Shaping an antibody around an asparagine loop

An asparagine, flanked by leucine and glycine, marks a loop on the secretion system C-terminal sorting domain-containing protein of a Flavobacteriales bacterium. Beside it lie strands bearing valines and leucine, with charged residues around them.

Target: MIIQPTMLNTSSAIEIQIQENSGTMVIKYNPQTDRTIYDLCDLNGRVIQTGPIHQEETVLDISSLSARKYVMLIVDGDRVISQRVTLAA

Starting antibody Fv: VH: EVQLLQSGAELVRPGALVKLSCKASGFNFRLFFIHWVKQRPEQGLEWFGWILLGTGLTIYDPKFQGKASITADTSSNTAYLQLSSLTSEDTAVYYCAGLPRSEPERFYWGQGTSVTVSS VL: DVLMTQTPLSLPVSLGDQASISCRSSQSLLDSNGKNYLEWYLQKPGQSPKLLIYKASNRFSGVPDRFSGSGSGTDFTLKISRVEAEDLGVYYCFQHYDFPLTFGGGTKLEIK

Co-folded model of the target and the binder:
């Protein structure tokens, strides 16, 4: 019997859309609490950008961000979701 | 106050397996990035991976995949480092380091755990 | 990887001397907000590294003012204006701007 860890939250993905022309990112996530936030982190875990998530779509300004890999975190009460994000040059 | 407390020294035989722990206090769960660093006196400090405690997401330097396994128990704010197939090259001090959200520009270090592999 | 080159590897001094340690990174550590992700640590035998300087030039709480950090981008310097016995040990520069985290090779500050 193989038991996989349930704390790898890979079964619940955040939908992220990069809009290159406007320098924006759209996070599609429906918050279940009024305290929901996102943290956009570099691969070393440093928080680059953070803000609230109030509704299903959240628009971020990413025009000042470097072309590299990041980790997006959503913290929604006790629930934490993570997803890798790549910004192209 | 941020504090990382590591498990005690290990004396182990070649080919064995050891599991080291790093317990965080003073963090909230949103800042559970725990990093692991190896130090041999002649080779300096080597970072080899981190774990995000809230999700279990890990990232390894490819040079350490297969040797090291990083895991966590989010309910106790504890990260673990398991080292397998031990050789004399694994004799080192192993540090954990935390990156708190409130101070994302600096790391806080544990006291280190000495591992000695003796044939 | 960001290569961190530290010089000298060994720095013998007399107590009271000024000491200067150089660190060069293979890529800029300066972000778009003007912050350098470069730290200086002192490690004494049997101890974990202790933070001296963060953001290239800011002394951490409790660090004596004889320590100063300078530089930006790829070239950084740590200076000790009057070396005391408690300052002896190995100094590391450390970048946490990009993956993987990397250290300089260390500079051993020791008595002549």
């Amino acid at each position: 019997m193989i038991i996989q860890p349930t704390m790898l939250n890979t079964s619940s993905a955040i939908e992220i859309q990069i809009q290159e022309n406007s320098g924006t990112m759209v996070i599609k996530y429906n918050p279940q609490t009024d305290r929901t936030i996102y943290d956009l982190c570099d691969l070393n875990g440093r928080v680059i950008q953070t803000g609230p998530i109030h509704q299903e779509e959240t628009v971020l300004d990413i025009s000042s961000l470097s072309a590299r890999k990041y980790v997006m975190l959503i913290v929604d009460g006790d629930r934490v979701i993570s997803q890798r994000v790549t910004l192209a040059a | 106050e941020v504090q990382l407390l590591q498990s005690g020294a290990e004396l182990v035989r070649p080919g064995a397996l050891v599991k080291l722990s790093c317990k965080a206090s003073g963090f909230n769960f949103r800042l559970f990035f725990i990093h692991w660093v190896k130090q041999r006196p002649e080779q300096g400090l080597e970072w080899f991976g981190w774990i995000l405690l809230g999700t279990g997401l890990t990232i390894y330097d490819p040079k350490f995949q297969g040797k090291a396994s990083i895991t966590a128990d989010t309910s106790s704010n504890t990260a673990y480092l398991q080292l397998s197939s031990l050789t004399s090259e694994d004799t080192a001090v192993y540090y954990c380091a935390g990156l708190p959200r409130s101070e994302p520009e600096r790391f806080y270090w544990g006291q280190g755990t000495s591992v000695t592999v003796s044939s | 990887d960001v290569l961190m080159t530290q010089t000298p590897l060994s720095l013998p001094v007399s107590l009271g001397d000024q000491a200067s340690i150089s660190c060069r990174s293979s890529q800029s550590l300066l972000d778009s907000n003007g912050k350098n992700y470069l730290e200086w640590y002192l490690q004494k035998p049997g101890q974990s590294p202790k933070l001296l300087i963060y953001k290239a030039s800011n002394r951490f709480s409790g660090v004596p003012d004889r320590f100063s950090g300078s530089g930006s981008g790829t070239d950084f310097t740590l200076k000790i204006s009057r070396v005391e016995a408690e300052d002896l040990g190995v100094y590391y520069c450390f970048q946490h701007y990009d993956f993987p985290l990397t250290f300089g090779g260390g500079t051993k500050l020791e008595i002549k």

All structures and outcomes here are computed predictions, plausible but unverified by experiment. Binder residues carry HC (heavy chain) or LC (light chain), numbered sequentially along each chain; unprefixed residues are the target's. Each design is compared with the parent, the best design so far.

1. Problem: HC L57 only grazes L8, V71, S82 and R84, as HC P104 does R46 and V47. Is HC L57F/HC P104R worth pursuing for binding? Solution: Not for binding, which is predicted to stay about level. The phenylalanine rests on S82 and the arginine's backbone hydrogen-bonds to R46. However, the binder shifts and HC T55 loses I81 and S82, so gains and losses may cancel.

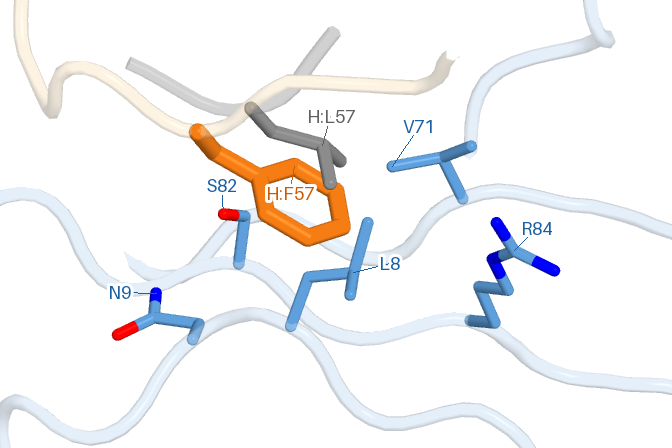
HC L57F near V71, S82 and R84, with the old side chain gray, the new one orange and target residues blue. Dashes in these pictures mark polar contacts in a single prediction; the text follows the consensus of the predictions, so the two can differ.

2. Problem: HC H35 lies against N44 and hydrogen-bonds to its backbone. If you try HC H35Y, what do you anticipate? Solution: Essentially no change in predicted binding. Tyrosine keeps both interactions, suggesting that either polar ring can serve here.

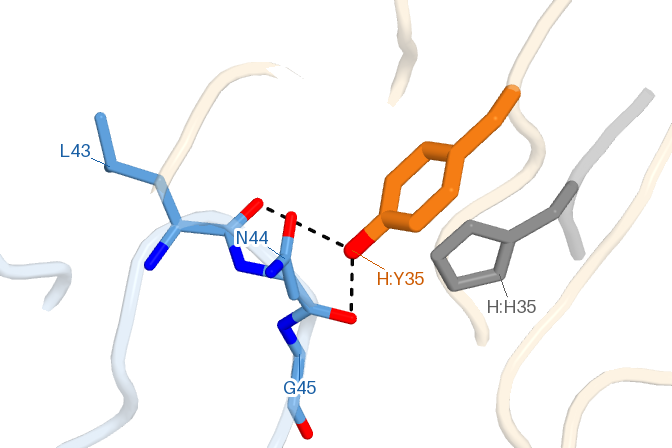
HC H35Y beside L43, N44 and G45.

3. Problem: HC T55 contacts V80, I81 and S82, hydrogen-bonding to the last, while LC Y37 leans on R46. Does HC T55S/LC Y37I weaken the interaction? Solution: No, it is predicted to tighten greatly, and this design becomes the parent. Serine keeps V80 and the S82 bond, isoleucine meets R68, and LC D31 gains S66 and R68. Smaller side chains may let the light-chain loop settle closer, though neither edit can be credited alone.

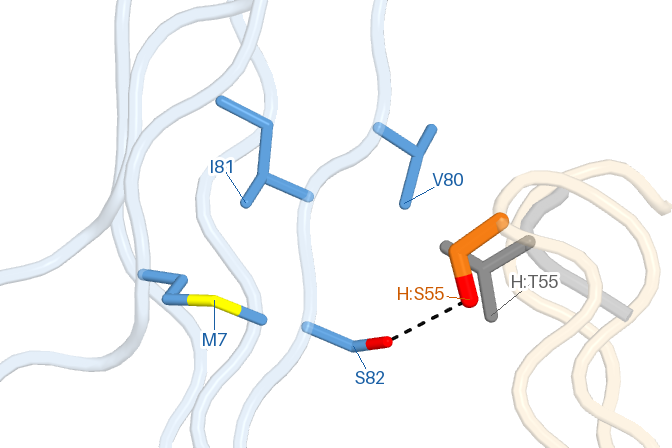
HC T55S beside V80, I81 and S82.

4. Problem: LC L101 now sits against L43. What is the verdict on LC L101N: tighter, looser or the same? Solution: Looser, by prediction. Asparagine hydrogen-bonds to N44, but the binder shifts and LC D31 loses S66 and R68. The polar bond apparently cannot replace nonpolar contact with L43.

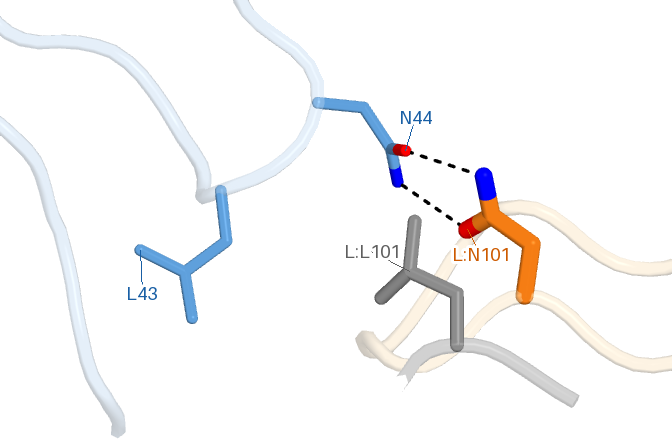
LC L101N beside L43 and N44.

5. Problem: LC I37 rests against R68. Is LC I37L worth pursuing? Solution: Not for binding; the prediction is about unchanged. Leucine also meets R68, which gains a salt bridge to LC D31 but loses other packing. Either branched hydrocarbon seems to suit the arginine's long stem.

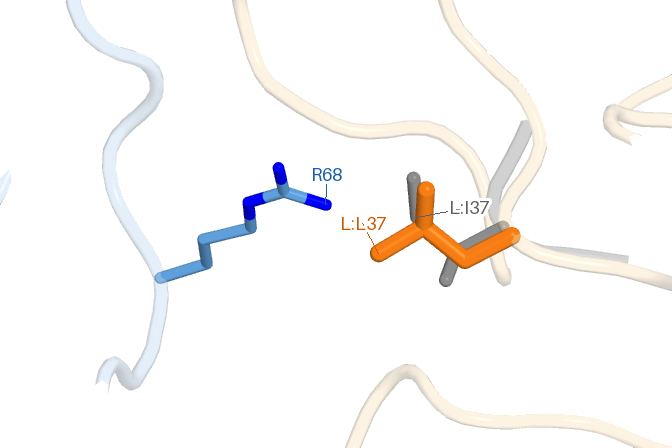
LC I37L beside R68.

6. Problem: LC F99 covers L43. What would you expect from LC F99Q? Solution: A decline in predicted binding. Glutamine still touches L43 and hydrogen-bonds to its backbone and to N44, but LC D31 loses S66 and HC F107 loses N44. A nonpolar ring probably suits the leucine better than an amide that must shed water to bind.

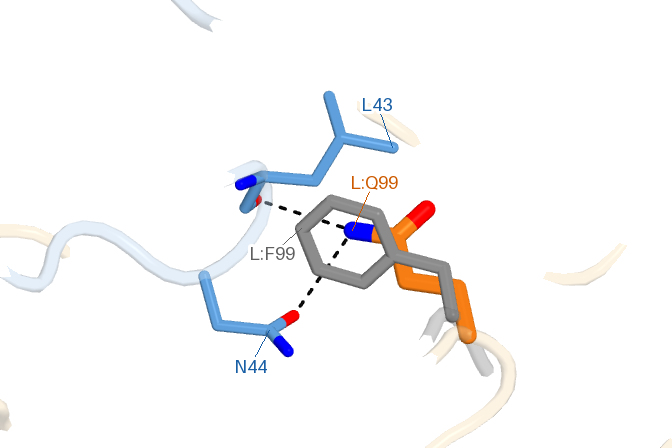
LC F99Q near L43 and N44, with the old binder overlaid on the new pose.

7. Problem: HC H35 hydrogen-bonds to the N44 backbone, and LC L101 contacts L43. Does HC H35F/LC L101W weaken the interaction? Solution: Yes, severely in the prediction. No reliable bound arrangement emerges, so contacts cannot explain the result. Phenylalanine lacks the hydrogen-bonding group of histidine and tyrosine, and tryptophan may crowd the loop; either could contribute.

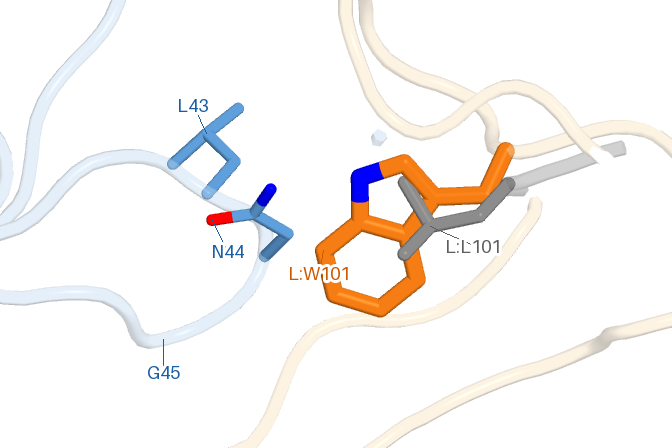
LC L101W with L43, N44 and G45.

8. Problem: HC L52 touches L73, and HC L57 touches S82. Is HC L52F/HC L57V tighter, looser or the same? Solution: Looser, as modelled. Both contacts persist and phenylalanine also reaches V80, but HC L31 loses V80, and LC D31 and LC Y97 stop packing against R68. The ring may displace a neighbor, though the valine's part is unresolved.

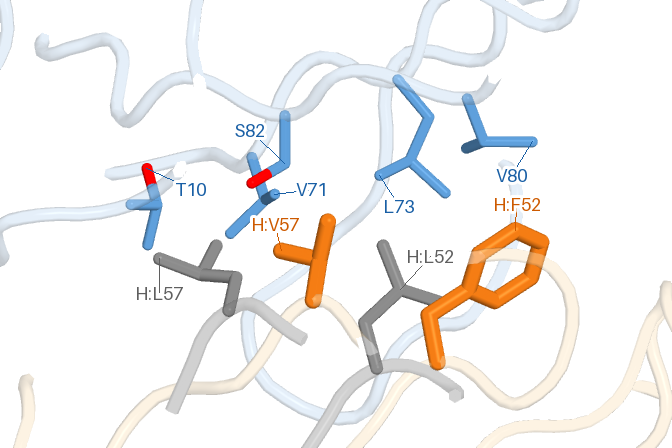
HC L52F/HC L57V near V71, L73, V80 and S82.

9. Problem: HC F33 lies on G45 and L73. Is HC F33W worth pursuing? Solution: No, it is predicted to bind worse. Tryptophan touches C41, G45, V71 and L73 and hydrogen-bonds to the G45 backbone, while LC D31 loses its packing on R68. These contacts hardly explain the decline; the larger ring may fit with strain.

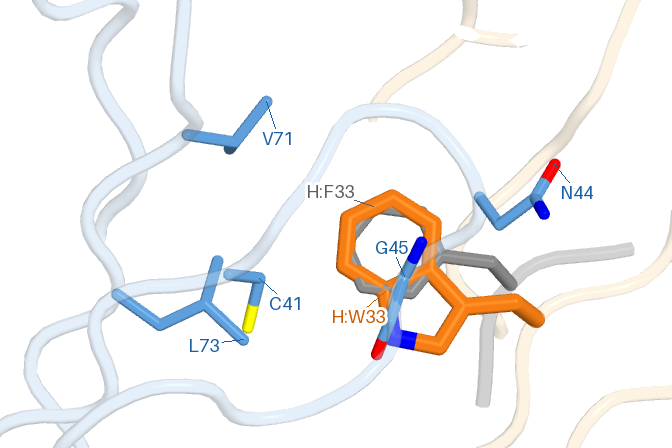
HC F33W among C41, G45, V71 and L73.

10. Problem: HC L31 rests on V75 and V80. What do you anticipate from HC L31G? Solution: An improvement in predicted binding, making this the new parent. Glycine only skims V80, and HC R30 loses a bond to the D78 backbone, but HC F29 now reaches I37 and V75. Removing the side chain probably gives the loop room or flexibility to bring that ring onto a nonpolar patch.

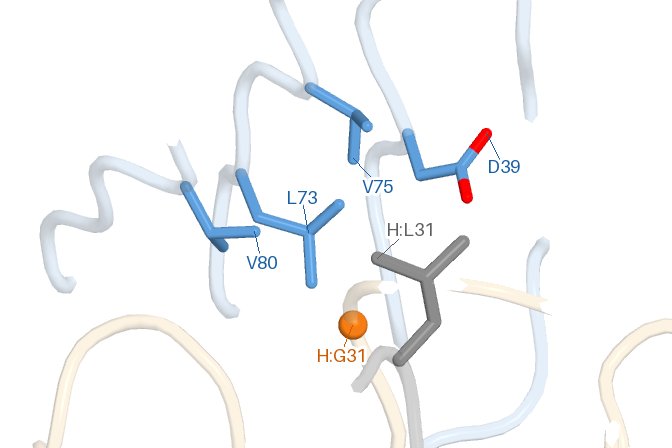
HC L31G near L73, V75 and V80.

11. Problem: HC L52 contacts L73, and LC E39 hydrogen-bonds to N44. Does HC L52F/LC E39Y weaken the interaction? Solution: Yes, the predicted loss is large. Phenylalanine again adds V80, but tyrosine finds no stable partner, the binder shifts, and HC F29 leaves I37 and V75. Added bulk and the missing N44 bond may both matter.

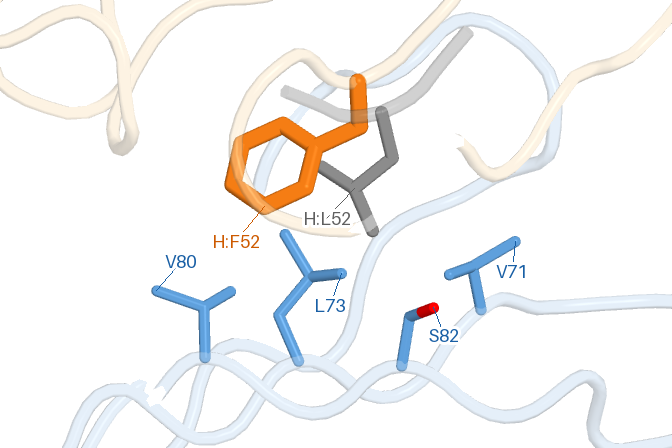
HC L52F near V71, L73, V80 and S82.

12. Problem: LC E39 bonds to N44, and LC F99 covers L43. What is your verdict on LC E39I/LC F99I? Solution: Much looser, by prediction. LC I99 retains L43, but LC I39 makes no lasting contact, HC F29 loses its patch and HC R30 its salt bridge to D78. Hydrocarbon is probably a poor replacement for a polar partner of N44, although losing the ring could also hurt.

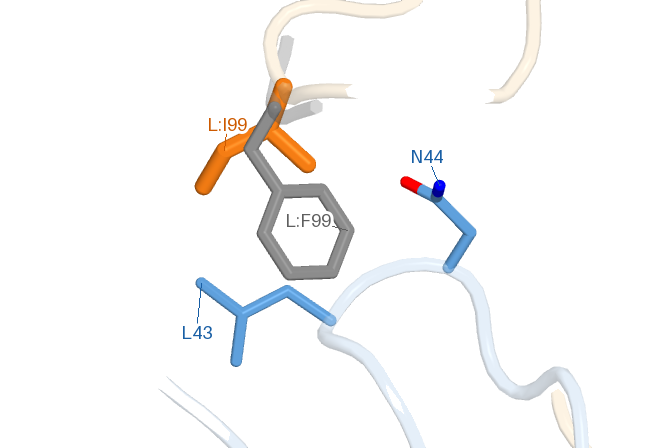
LC F99I near L43 and N44, with the old binder overlaid on the new pose.

13. Problem: HC F33 now spans C41, G45, V71 and L73, while LC Y97 lies against R68. Is HC F33V/LC Y97R worth pursuing? Solution: No, it is predicted to bind far worse. Valine keeps only G45, arginine merely brushes L43, A67 and K69, and the binder shifts. Valine likely underfills the site, and arginine may be repelled by R68 and K69.

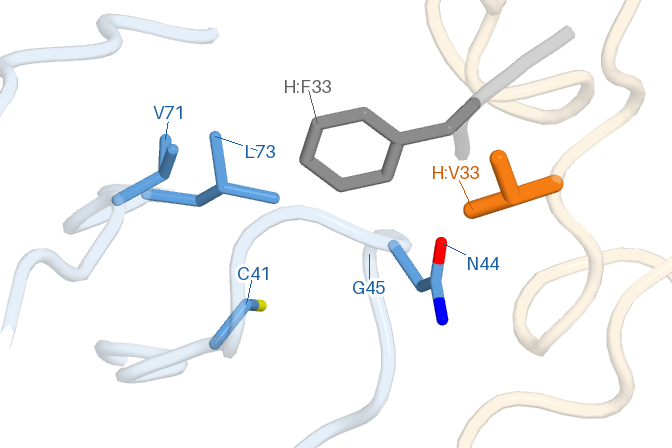
HC F33V near C41, G45, V71 and L73.

14. Problem: LC N33 touches S66 and hydrogen-bonds to the S64 backbone. What would you expect from LC N33V? Solution: Essentially no change in computed binding. Valine keeps S66 and gives up the hydrogen bond, which may be worth little if water can replace it.

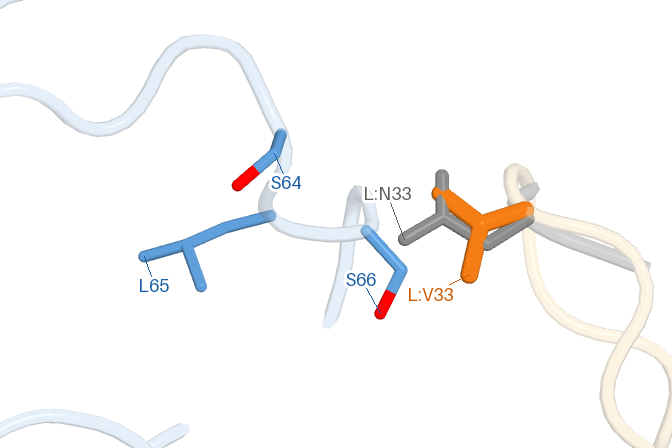
LC N33V beside S64, L65 and S66.

15. Problem: HC I59 rests on R84, and LC D98 forms a salt bridge with K69. Does HC I59P/LC D98T weaken the interaction? Solution: Yes, it is predicted to. Proline holds no steady contact, threonine's backbone bonds to N44, and the shifted binder loses HC F33's contact with L73 and HC F29's patch. The lost charge pair or proline's backbone constraint could be responsible.

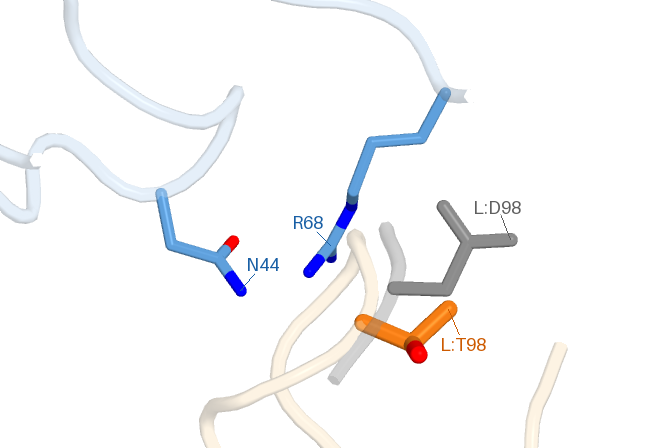
LC D98T near N44 and R68, with the old binder overlaid on the new pose.

16. Problem: HC L52 touches L73, while HC R101 salt-bridges D39 and hydrogen-bonds to T50. Is HC L52F/HC R101G tighter, looser or the same? Solution: Far looser, as modelled. Phenylalanine reaches L73 and V80, but glycine only grazes G45 and V47. The binder shifts, HC R30 trades D78 for D39, and HC F29 loses its patch. Removing the charged anchor is a plausible cause, though HC L52F also appears in other weakened designs.

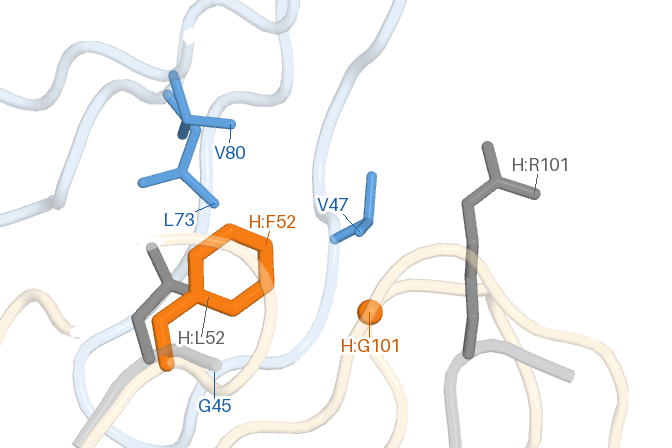
HC L52F/HC R101G near G45, V47, L73 and V80, with the old binder overlaid on the new pose.

17. Problem: HC G54 skims V80, and LC H96 touches and hydrogen-bonds to N44. Is HC G54Y/LC H96Y worth pursuing? Solution: Not for binding, which is predicted to be much the same. HC Y54 meets V80, and LC Y96 lies against D42 and N44. Both LC H96's and LC E39's bonds to N44 disappear, but LC E39 pairs with R46, which may help compensate.

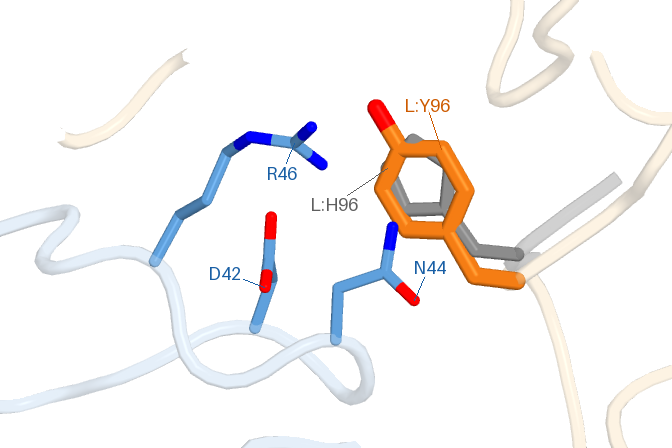
LC H96Y beside D42, N44 and R46.

18. Problem: LC Y97 leans on R68. What do you anticipate from LC Y97L? Solution: Essentially no change in predicted binding. Leucine keeps the contact, suggesting that R68 needs a nonpolar neighbor here but not necessarily a ring.

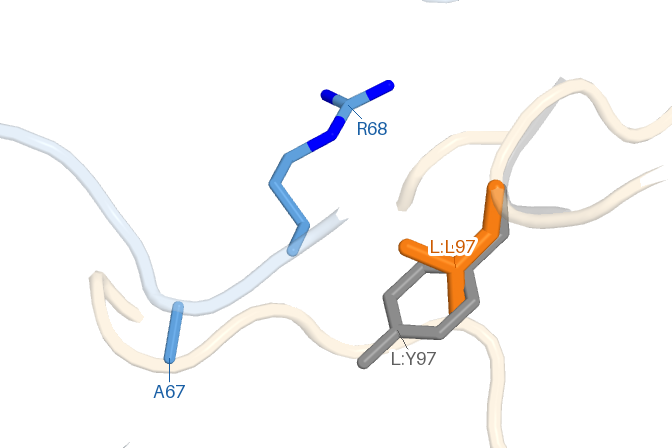
LC Y97L beside A67 and R68.

The best overall is design 10, which carries HC L31G/HC T55S/LC Y37I and is predicted to bind far better than the start.

Final sequence: VH: EVQLLQSGAELVRPGALVKLSCKASGFNFRGFFIHWVKQRPEQGLEWFGWILLGSGLTIYDPKFQGKASITADTSSNTAYLQLSSLTSEDTAVYYCAGLPRSEPERFYWGQGTSVTVSS VL: DVLMTQTPLSLPVSLGDQASISCRSSQSLLDSNGKNILEWYLQKPGQSPKLLIYKASNRFSGVPDRFSGSGSGTDFTLKISRVEAEDLGVYYCFQHYDFPLTFGGGTKLEIK

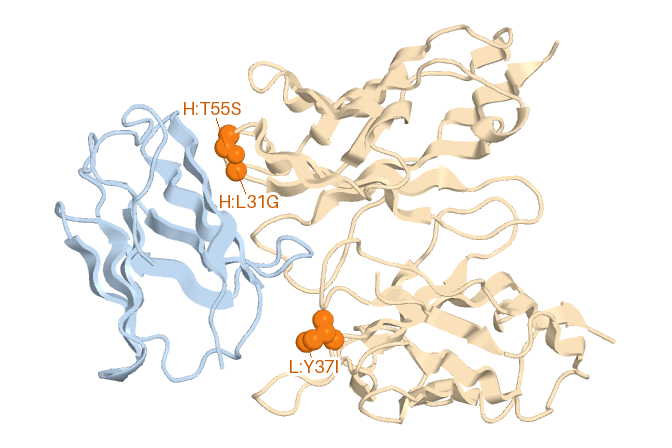
The final complex, with the target pale blue, the binder pale orange and side chains that differ from the start as orange spheres.

The predictions favor polar partners for N44, supplied by HC H35 (or tyrosine), LC E39 and LC H96, and nonpolar cover for L43 from LC F99 and LC L101. HC F33 appears well sized for C41, G45, V71 and L73, with HC L52 alongside. Glycine at HC 31 seems to let HC F29 reach I37 and V75.

Around this core, the favored design holds S82 with the small hydroxyl-bearing HC S55 and flanks R68 with LC I37 and LC Y97, either of which can be leucine. It pairs HC R101 with D39, HC R30 with D78, HC E105 with R46 and LC D98 with K69, although no design isolates these salt bridges.

The predictions argue against trading L43's nonpolar cover for hydrogen bonds or enlarging HC F33. Less certainly, since the edits come in pairs, they disfavor shrinking HC F33, enlarging HC L52, removing the charges at HC R101 or LC E39, and placing arginine beside R68 and K69.